Engineer: The target is SoxY, a sulfur oxidation protein from Pseudomonadota: MAATQPALPELIARLTDGAVPVRGRITLEIPALVENGNSVDTRIVVECPMTEADHVRWIHLIAEKNPFPDMARFHLGPRSGRAEVATTLRLATSQKVTAVAALSTGSYLMSDADVVVTLSACIDGG

The starting binder is a nanobody of 114 residues: QVQLVESGGGLVQAEGSLRLSCLVSGDDFDYYALGWYRQAPGKQREFVARIIDDKYPEYADSVRGRFTISKDNSKKTLYLQMGSLQPEDTAVYYCRLSSLDVYWGQGTQVTVSS

Where does it sit?

Analyst: Numbering runs sequentially along each chain, with no antibody scheme. CDR1 lies against the target's strand residues Arg57, Trp58, His60, Arg73 and His75. CDR2 reaches the target's Arg57, Thr105 and Tyr108, while CDR3 covers its helical Leu11, Arg14 and Leu15. All three loops meet the target's Asp17. Every structure and effect discussed here comes from computed predictions, and none is measured.

Engineer: What happens to binding when the binder carries I52F?

Analyst: Binding probably deteriorates, so the starting design remains the parent sequence. Ile52 in CDR2 rests against the target's Tyr108. With phenylalanine there, the binder has no reliable placement. The larger, rigid ring may not fit, though that is an inference.

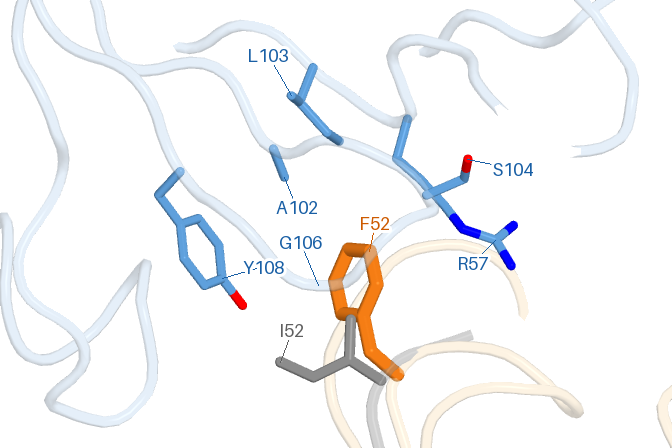
I52F near the target's Tyr108, with the old side chain gray, the new one orange and target residues blue. Dashes in these pictures mark polar contacts in a single prediction; the text follows the consensus of the predictions, so the two can differ.

Engineer: I'm worried Y56N+S99T might wreck binding. Should I be?

Analyst: No, it is predicted to enhance it, and this design becomes the parent sequence. In CDR2, Tyr56 touches the target's Thr105, whereas Asn56 has no lasting contact. In CDR3, Thr99 keeps serine's backbone hydrogen bond with the target's Leu15. These contacts don't explain the gain, and neither mutation can be credited alone.

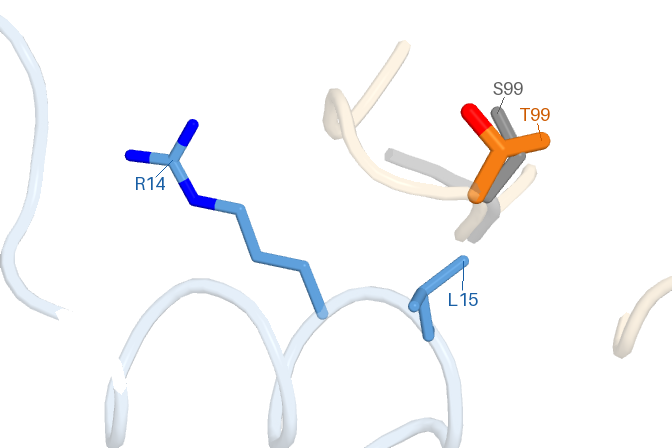
S99T beside the target's Arg14 and Leu15.

Engineer: Does Y31R+Y32R reduce the binder's affinity?

Analyst: Yes, predicted affinity falls sharply, and both mutations are dropped. In CDR1, Tyr31 makes backbone hydrogen bonds to the target's Arg57 and Trp58 and leans on His75. The binder's Tyr32 lies against the target's Trp58 and His60 and hydrogen-bonds to both histidines. The double mutant cannot be placed confidently, plausibly because it trades two rings for positive charges beside a surface already bearing arginines.

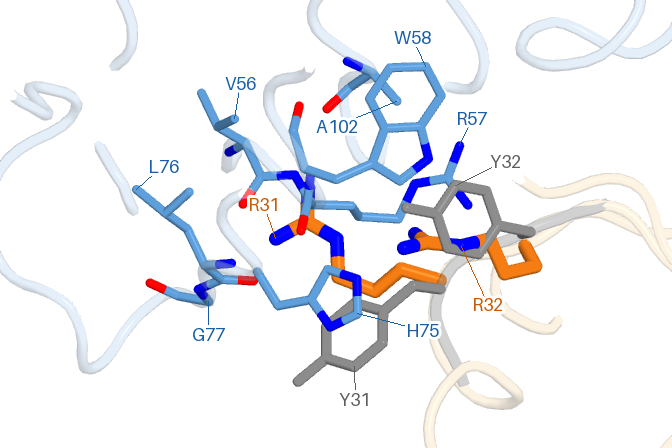
Y31R+Y32R laid onto the parent's pose, near the target's Arg57, Trp58 and His75.

Engineer: What happens with Y31E+S98T?

Analyst: Binding probably deteriorates a great deal, and the parent sequence stands. Glutamate removes the ring lying on the target's His75. Threonine adds a methyl group where the binder's Ser98 hydrogen-bonds to the target's Arg14 backbone and touches Asp17. The resulting pose is uncertain, and either mutation could be responsible.

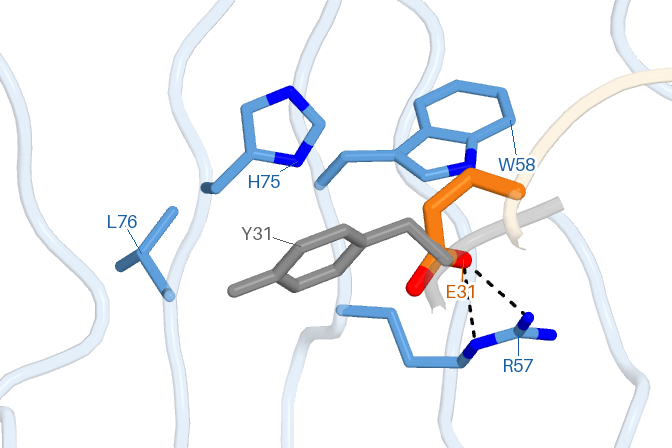
Y31E near the target's Arg57, Trp58 and His75.

Engineer: Should I worry about Y31W?

Analyst: No, binding is expected to improve, and Trp31 is carried forward. It keeps the backbone hydrogen bond to the target's Trp58, lies against Arg57 and His75, and adds a hydrogen bond to His75. The binder's Tyr32 also picks up one to the target's Arg73. The broader indole ring seems well suited to covering flat histidine and arginine side chains.

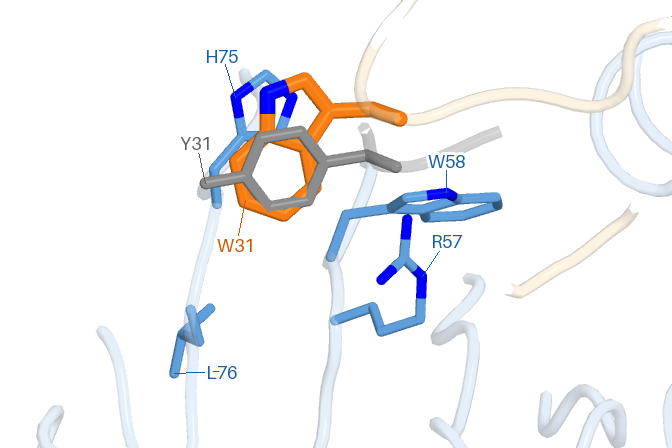
Y31W beside the target's Arg57, Trp58 and His75.

Engineer: Does A33P+V102I reduce affinity?

Analyst: Yes, it lowers the modelled affinity, so the pair is set aside. Position 33 in CDR1 still touches the target's Asp17, and position 102 in CDR3 still touches its Arg14. The losses lie elsewhere: the binder's Trp31 and Tyr32 give up hydrogen bonds to the target's His75 and Arg73, respectively. That suggests a small shift of CDR1, which either mutation might cause.

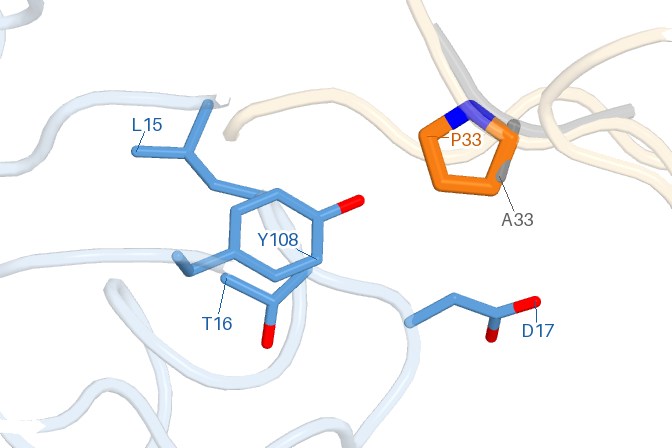
A33P near the target's Leu15, Thr16 and Asp17.

Engineer: How does binding respond to A33P+N56W+E58K?

Analyst: It probably improves, and all three enter the parent sequence. Pro33 reaches the target's Leu15 as well as Asp17. Trp56 covers the target's Thr105 and Gly106, where asparagine only grazes Thr105. Binder position 58 has no stable contact with either charge.

Elsewhere, the binder's Asp53 gains a salt bridge to the target's Arg57, and Tyr32 meets the target's Leu15 but loses its bond to Arg73. The binder's Ser98 leaves the target's Asp17, and Thr99 loses its backbone bond. The added packing may outweigh these losses, but no single mutation is isolated.

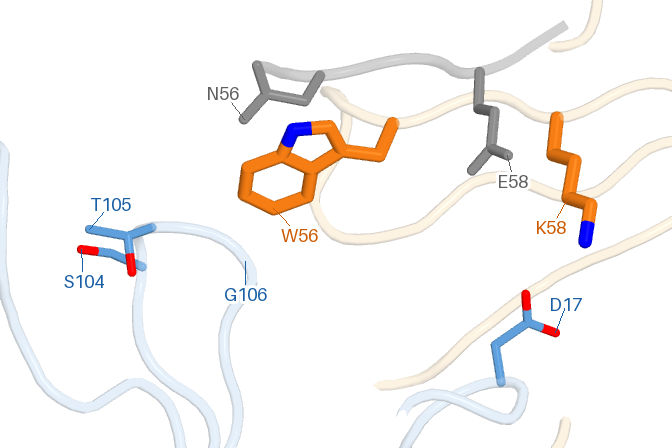
N56W+E58K with the target's Ser104, Thr105 and Gly106.

Engineer: I'm worried I52L might hurt binding. Should I be?

Analyst: Yes, binding is predicted to worsen greatly, so Ile52 stays. In this parent it only brushes the target's Asp17 and Tyr108. Leucine settles against Tyr108, while the neighbouring binder residue Asp53 loses its packing against the target's Arg57. Moving the side chain's branch point may disturb CDR2, although the contacts hardly account for so large a drop.

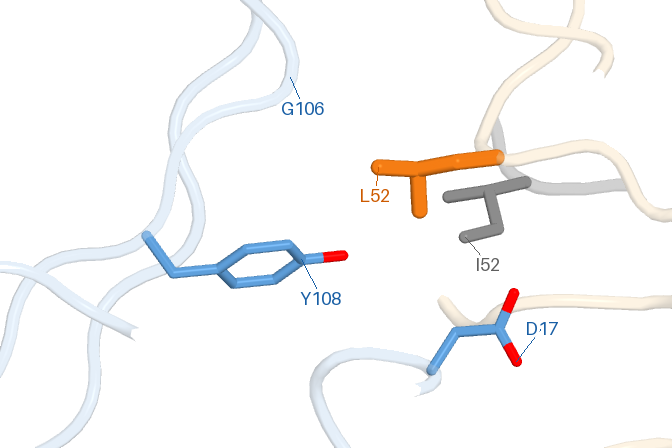
I52L near the target's Asp17, Gly106 and Tyr108.

Engineer: Does W31Y+W56Y reduce affinity?

Analyst: Yes, the predicted reduction is large, and both tryptophans are retained. Trp31 engages the target's Arg57, Trp58 and His75, and Trp56 covers its Thr105 and Gly106. With two tyrosines, no dependable pose emerges. An aromatic ring alone is apparently not enough at one or both positions in this parent.

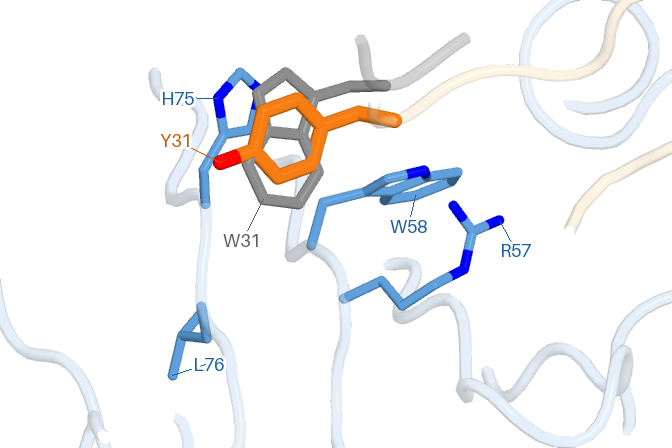
W31Y beside the target's Arg57, Trp58 and His75.

Engineer: What happens when the binder carries P33A+L100F?

Analyst: Binding probably stays level, and the parent sequence is unchanged. Ala33 keeps the target's Asp17 but lets go of Leu15. In CDR3, Leu100 touches the target's Leu11, Leu15, His60, Ile62, Pro69 and Asp70, with a backbone hydrogen bond to Arg14. Phenylalanine keeps all but the His60 contact and that bond. This largely hydrophobic patch seems to accept either side chain, unless the two mutations offset each other.

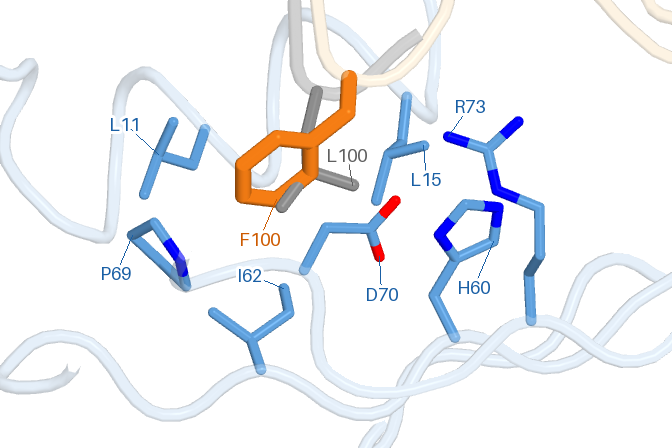
L100F among the target's Leu11, Leu15, Ile62, Pro69 and Asp70.

Engineer: Is T99R+D101G cause for concern?

Analyst: Yes, computed binding is much worse, and neither is kept. Thr99 sits at the fringe of the target's Arg14 and Leu15, but arginine extends to the target's Arg73, bringing two positive charges together. Gly101 skims the target's Arg14 as aspartate does, without the negative charge. The binder's Leu100 also loses the target's Pro69. Repulsion is a reasonable explanation, though glycine could also loosen CDR3.

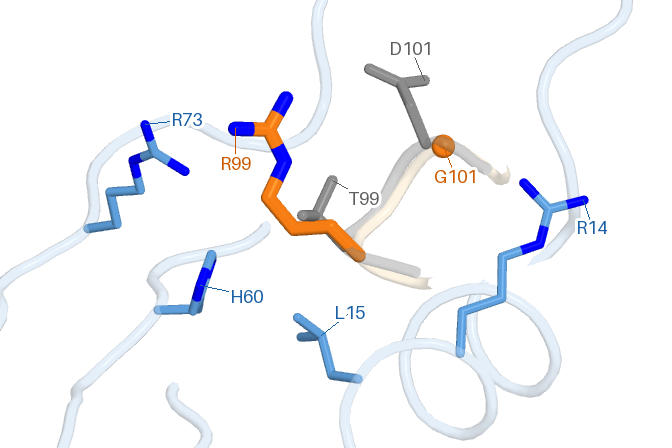
T99R+D101G near the target's Arg14, Leu15 and Arg73.

Engineer: Does D28R reduce affinity?

Analyst: Yes, predicted affinity drops steeply, so Asp28 stays. This CDR1 residue forms a salt bridge with the target's Arg73, and with arginine the binder's placement becomes unreliable. Reversing the charge presumably turns an attraction into a repulsion.

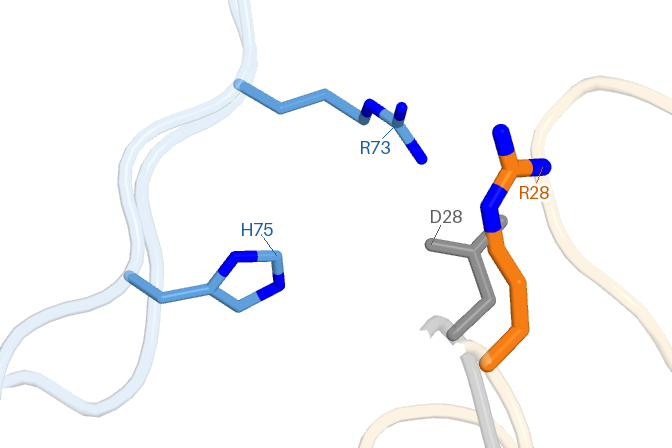
D28R beside the target's Arg73 and His75.

Engineer: What does R50L do to binding?

Analyst: Binding probably deteriorates severely, and the mutation is discarded. Arg50 in CDR2 both touches the target's Asp17 and forms a salt bridge with it. Leucine still touches but cannot pair with the charge, which suggests that the pairing is what matters. The binder's Trp31 also loses its backbone bond to the target's Arg57, and Leu100 loses the target's Pro69.

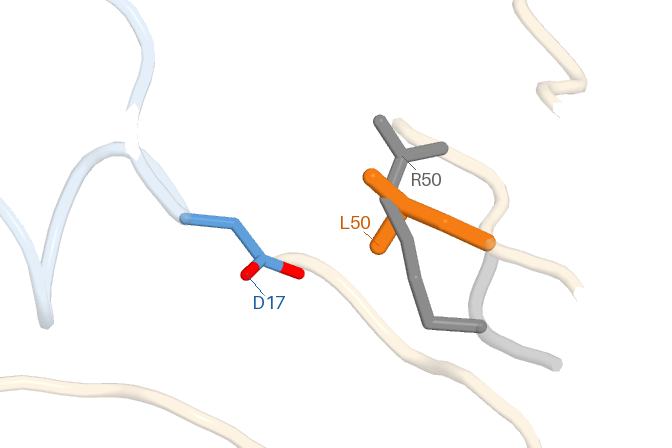
R50L beside the target's Asp17.

Engineer: I'm worried about W56Q. Should I be?

Analyst: Yes, binding is predicted to worsen, so Trp56 remains. Its ring lies over the target's Thr105 and Gly106, while glutamine finds no persistent partner. Glycine leaves the backbone exposed, and a broad, flat ring likely covers that surface better than a flexible polar chain.

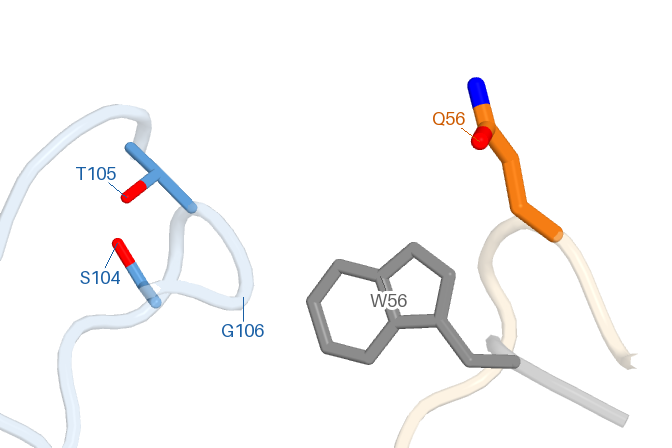
W56Q near the target's Ser104, Thr105 and Gly106.

Engineer: Does I52M+T99S reduce affinity?

Analyst: Yes, by a wide margin in the prediction, and the parent sequence holds. Ile52 has only glancing contact with the target's Asp17 and Tyr108, as Thr99 has with its Arg14 and Leu15, yet this design has no trustworthy pose. Such light contacts don't explain the result. Both mutations remove beta branching, which might help shape the loops.

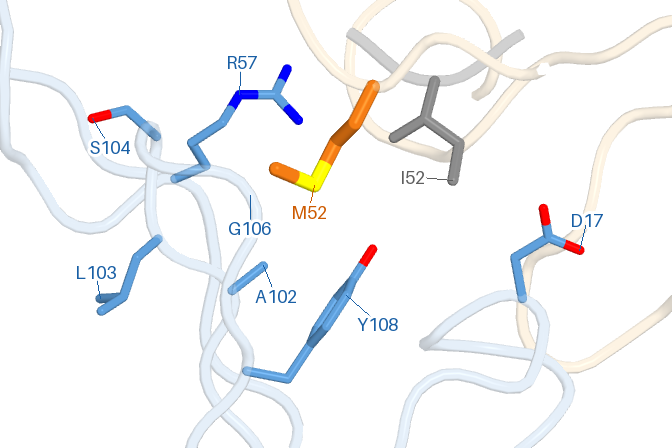
I52M near the target's Asp17, Arg57 and Tyr108.

Engineer: What happens with D30E+D101N?

Analyst: Binding probably improves, and this becomes the parent sequence. In CDR1, Asp30 scarcely reaches the target's Arg57, whereas Glu30 makes a backbone hydrogen bond to it. Asn101, like aspartate, only skims the target's Arg14, and the binder's Leu100 loses the target's Ile62 and Pro69. The new bond may help, but the two mutations' effects cannot be separated.

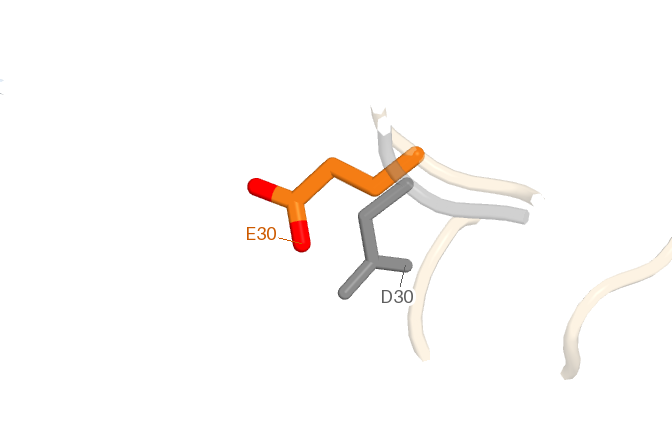
D30E, with no target residue close enough to be drawn.

Engineer: Should I worry that Y32N might wreck binding?

Analyst: Yes, binding is expected to be far weaker, so Tyr32 is kept. It nestles against the target's Leu15, Trp58 and His60 and hydrogen-bonds to His60 and His75. With asparagine, the pose is unresolved. An amide can form hydrogen bonds too, but it probably lacks the reach and surface to span the target's helix and strands.

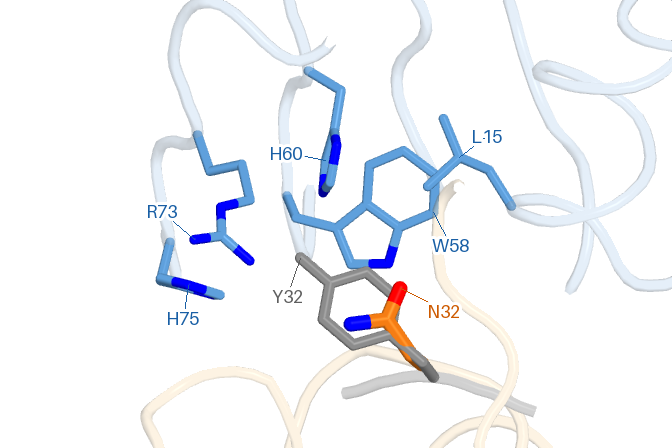
Y32N among the target's Leu15, Trp58, His60 and His75.

Engineer: Does W56H reduce affinity?

Analyst: Yes, modelled affinity falls heavily, and Trp56 stays. Histidine just grazes the target's Thr105, where tryptophan covers Thr105 and Gly106. The binder's Asp53 also loses its packing and salt bridge with the target's Arg57, and Lys55 loses its hydrogen bond to the target's Ser104 backbone. This wider loosening of CDR2 may be why histidine fares worse than glutamine.

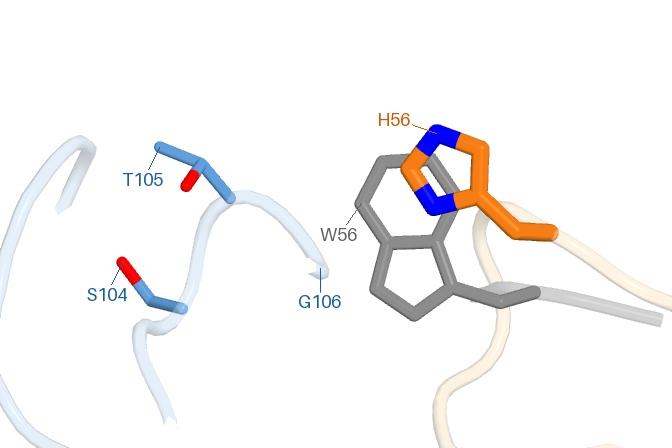
W56H near the target's Ser104, Thr105 and Gly106.

Engineer: Which design comes out best overall?

Analyst: The one carrying D30E+Y31W+A33P+Y56W+E58K+S99T+D101N relative to the start. Its predicted binding is far better than the starting design's, and its interface is modelled with confidence.

Its sequence is: QVQLVESGGGLVQAEGSLRLSCLVSGDDFEWYPLGWYRQAPGKQREFVARIIDDKWPKYADSVRGRFTISKDNSKKTLYLQMGSLQPEDTAVYYCRLSTLNVYWGQGTQVTVSS

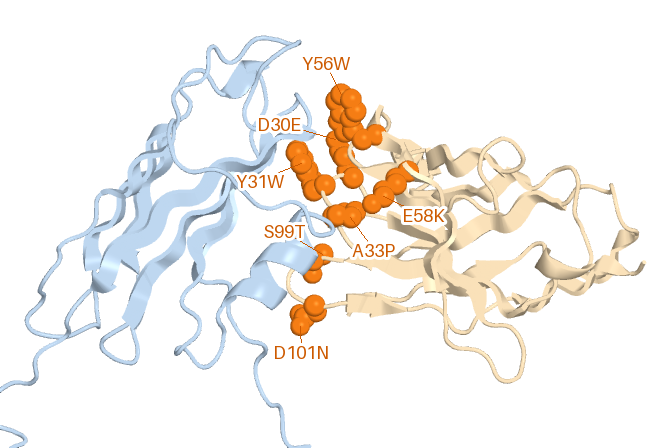
The final complex, with the target pale blue, the binder pale orange and side chains that differ from the start as orange spheres.

Engineer: So what does this target want from a binder?

Analyst: The predictions favor three aromatic residues: Trp31 over the target's Arg57 and His75, Tyr32 among its Leu15, Trp58 and histidines, and Trp56 over its Thr105 and Gly106. They also favor matched charges, with the binder's Asp28 facing the target's Arg73 and the binder's Arg50 facing the target's Asp17. The binder's Asp53 and Glu30 engage the target's Arg57, though neither is tested alone. Binder position 52 does best as isoleucine, and position 100 appears to suit a hydrophobic side chain against the target's Leu11 and Leu15.

They argue against positive charges near the target's Arg73, against removing the charged partner of its Asp17, and against smaller or more polar replacements for the three aromatics. Conservative swaps also deserve caution where contact is light, since even leucine in place of the binder's Ile52 carries a large predicted cost.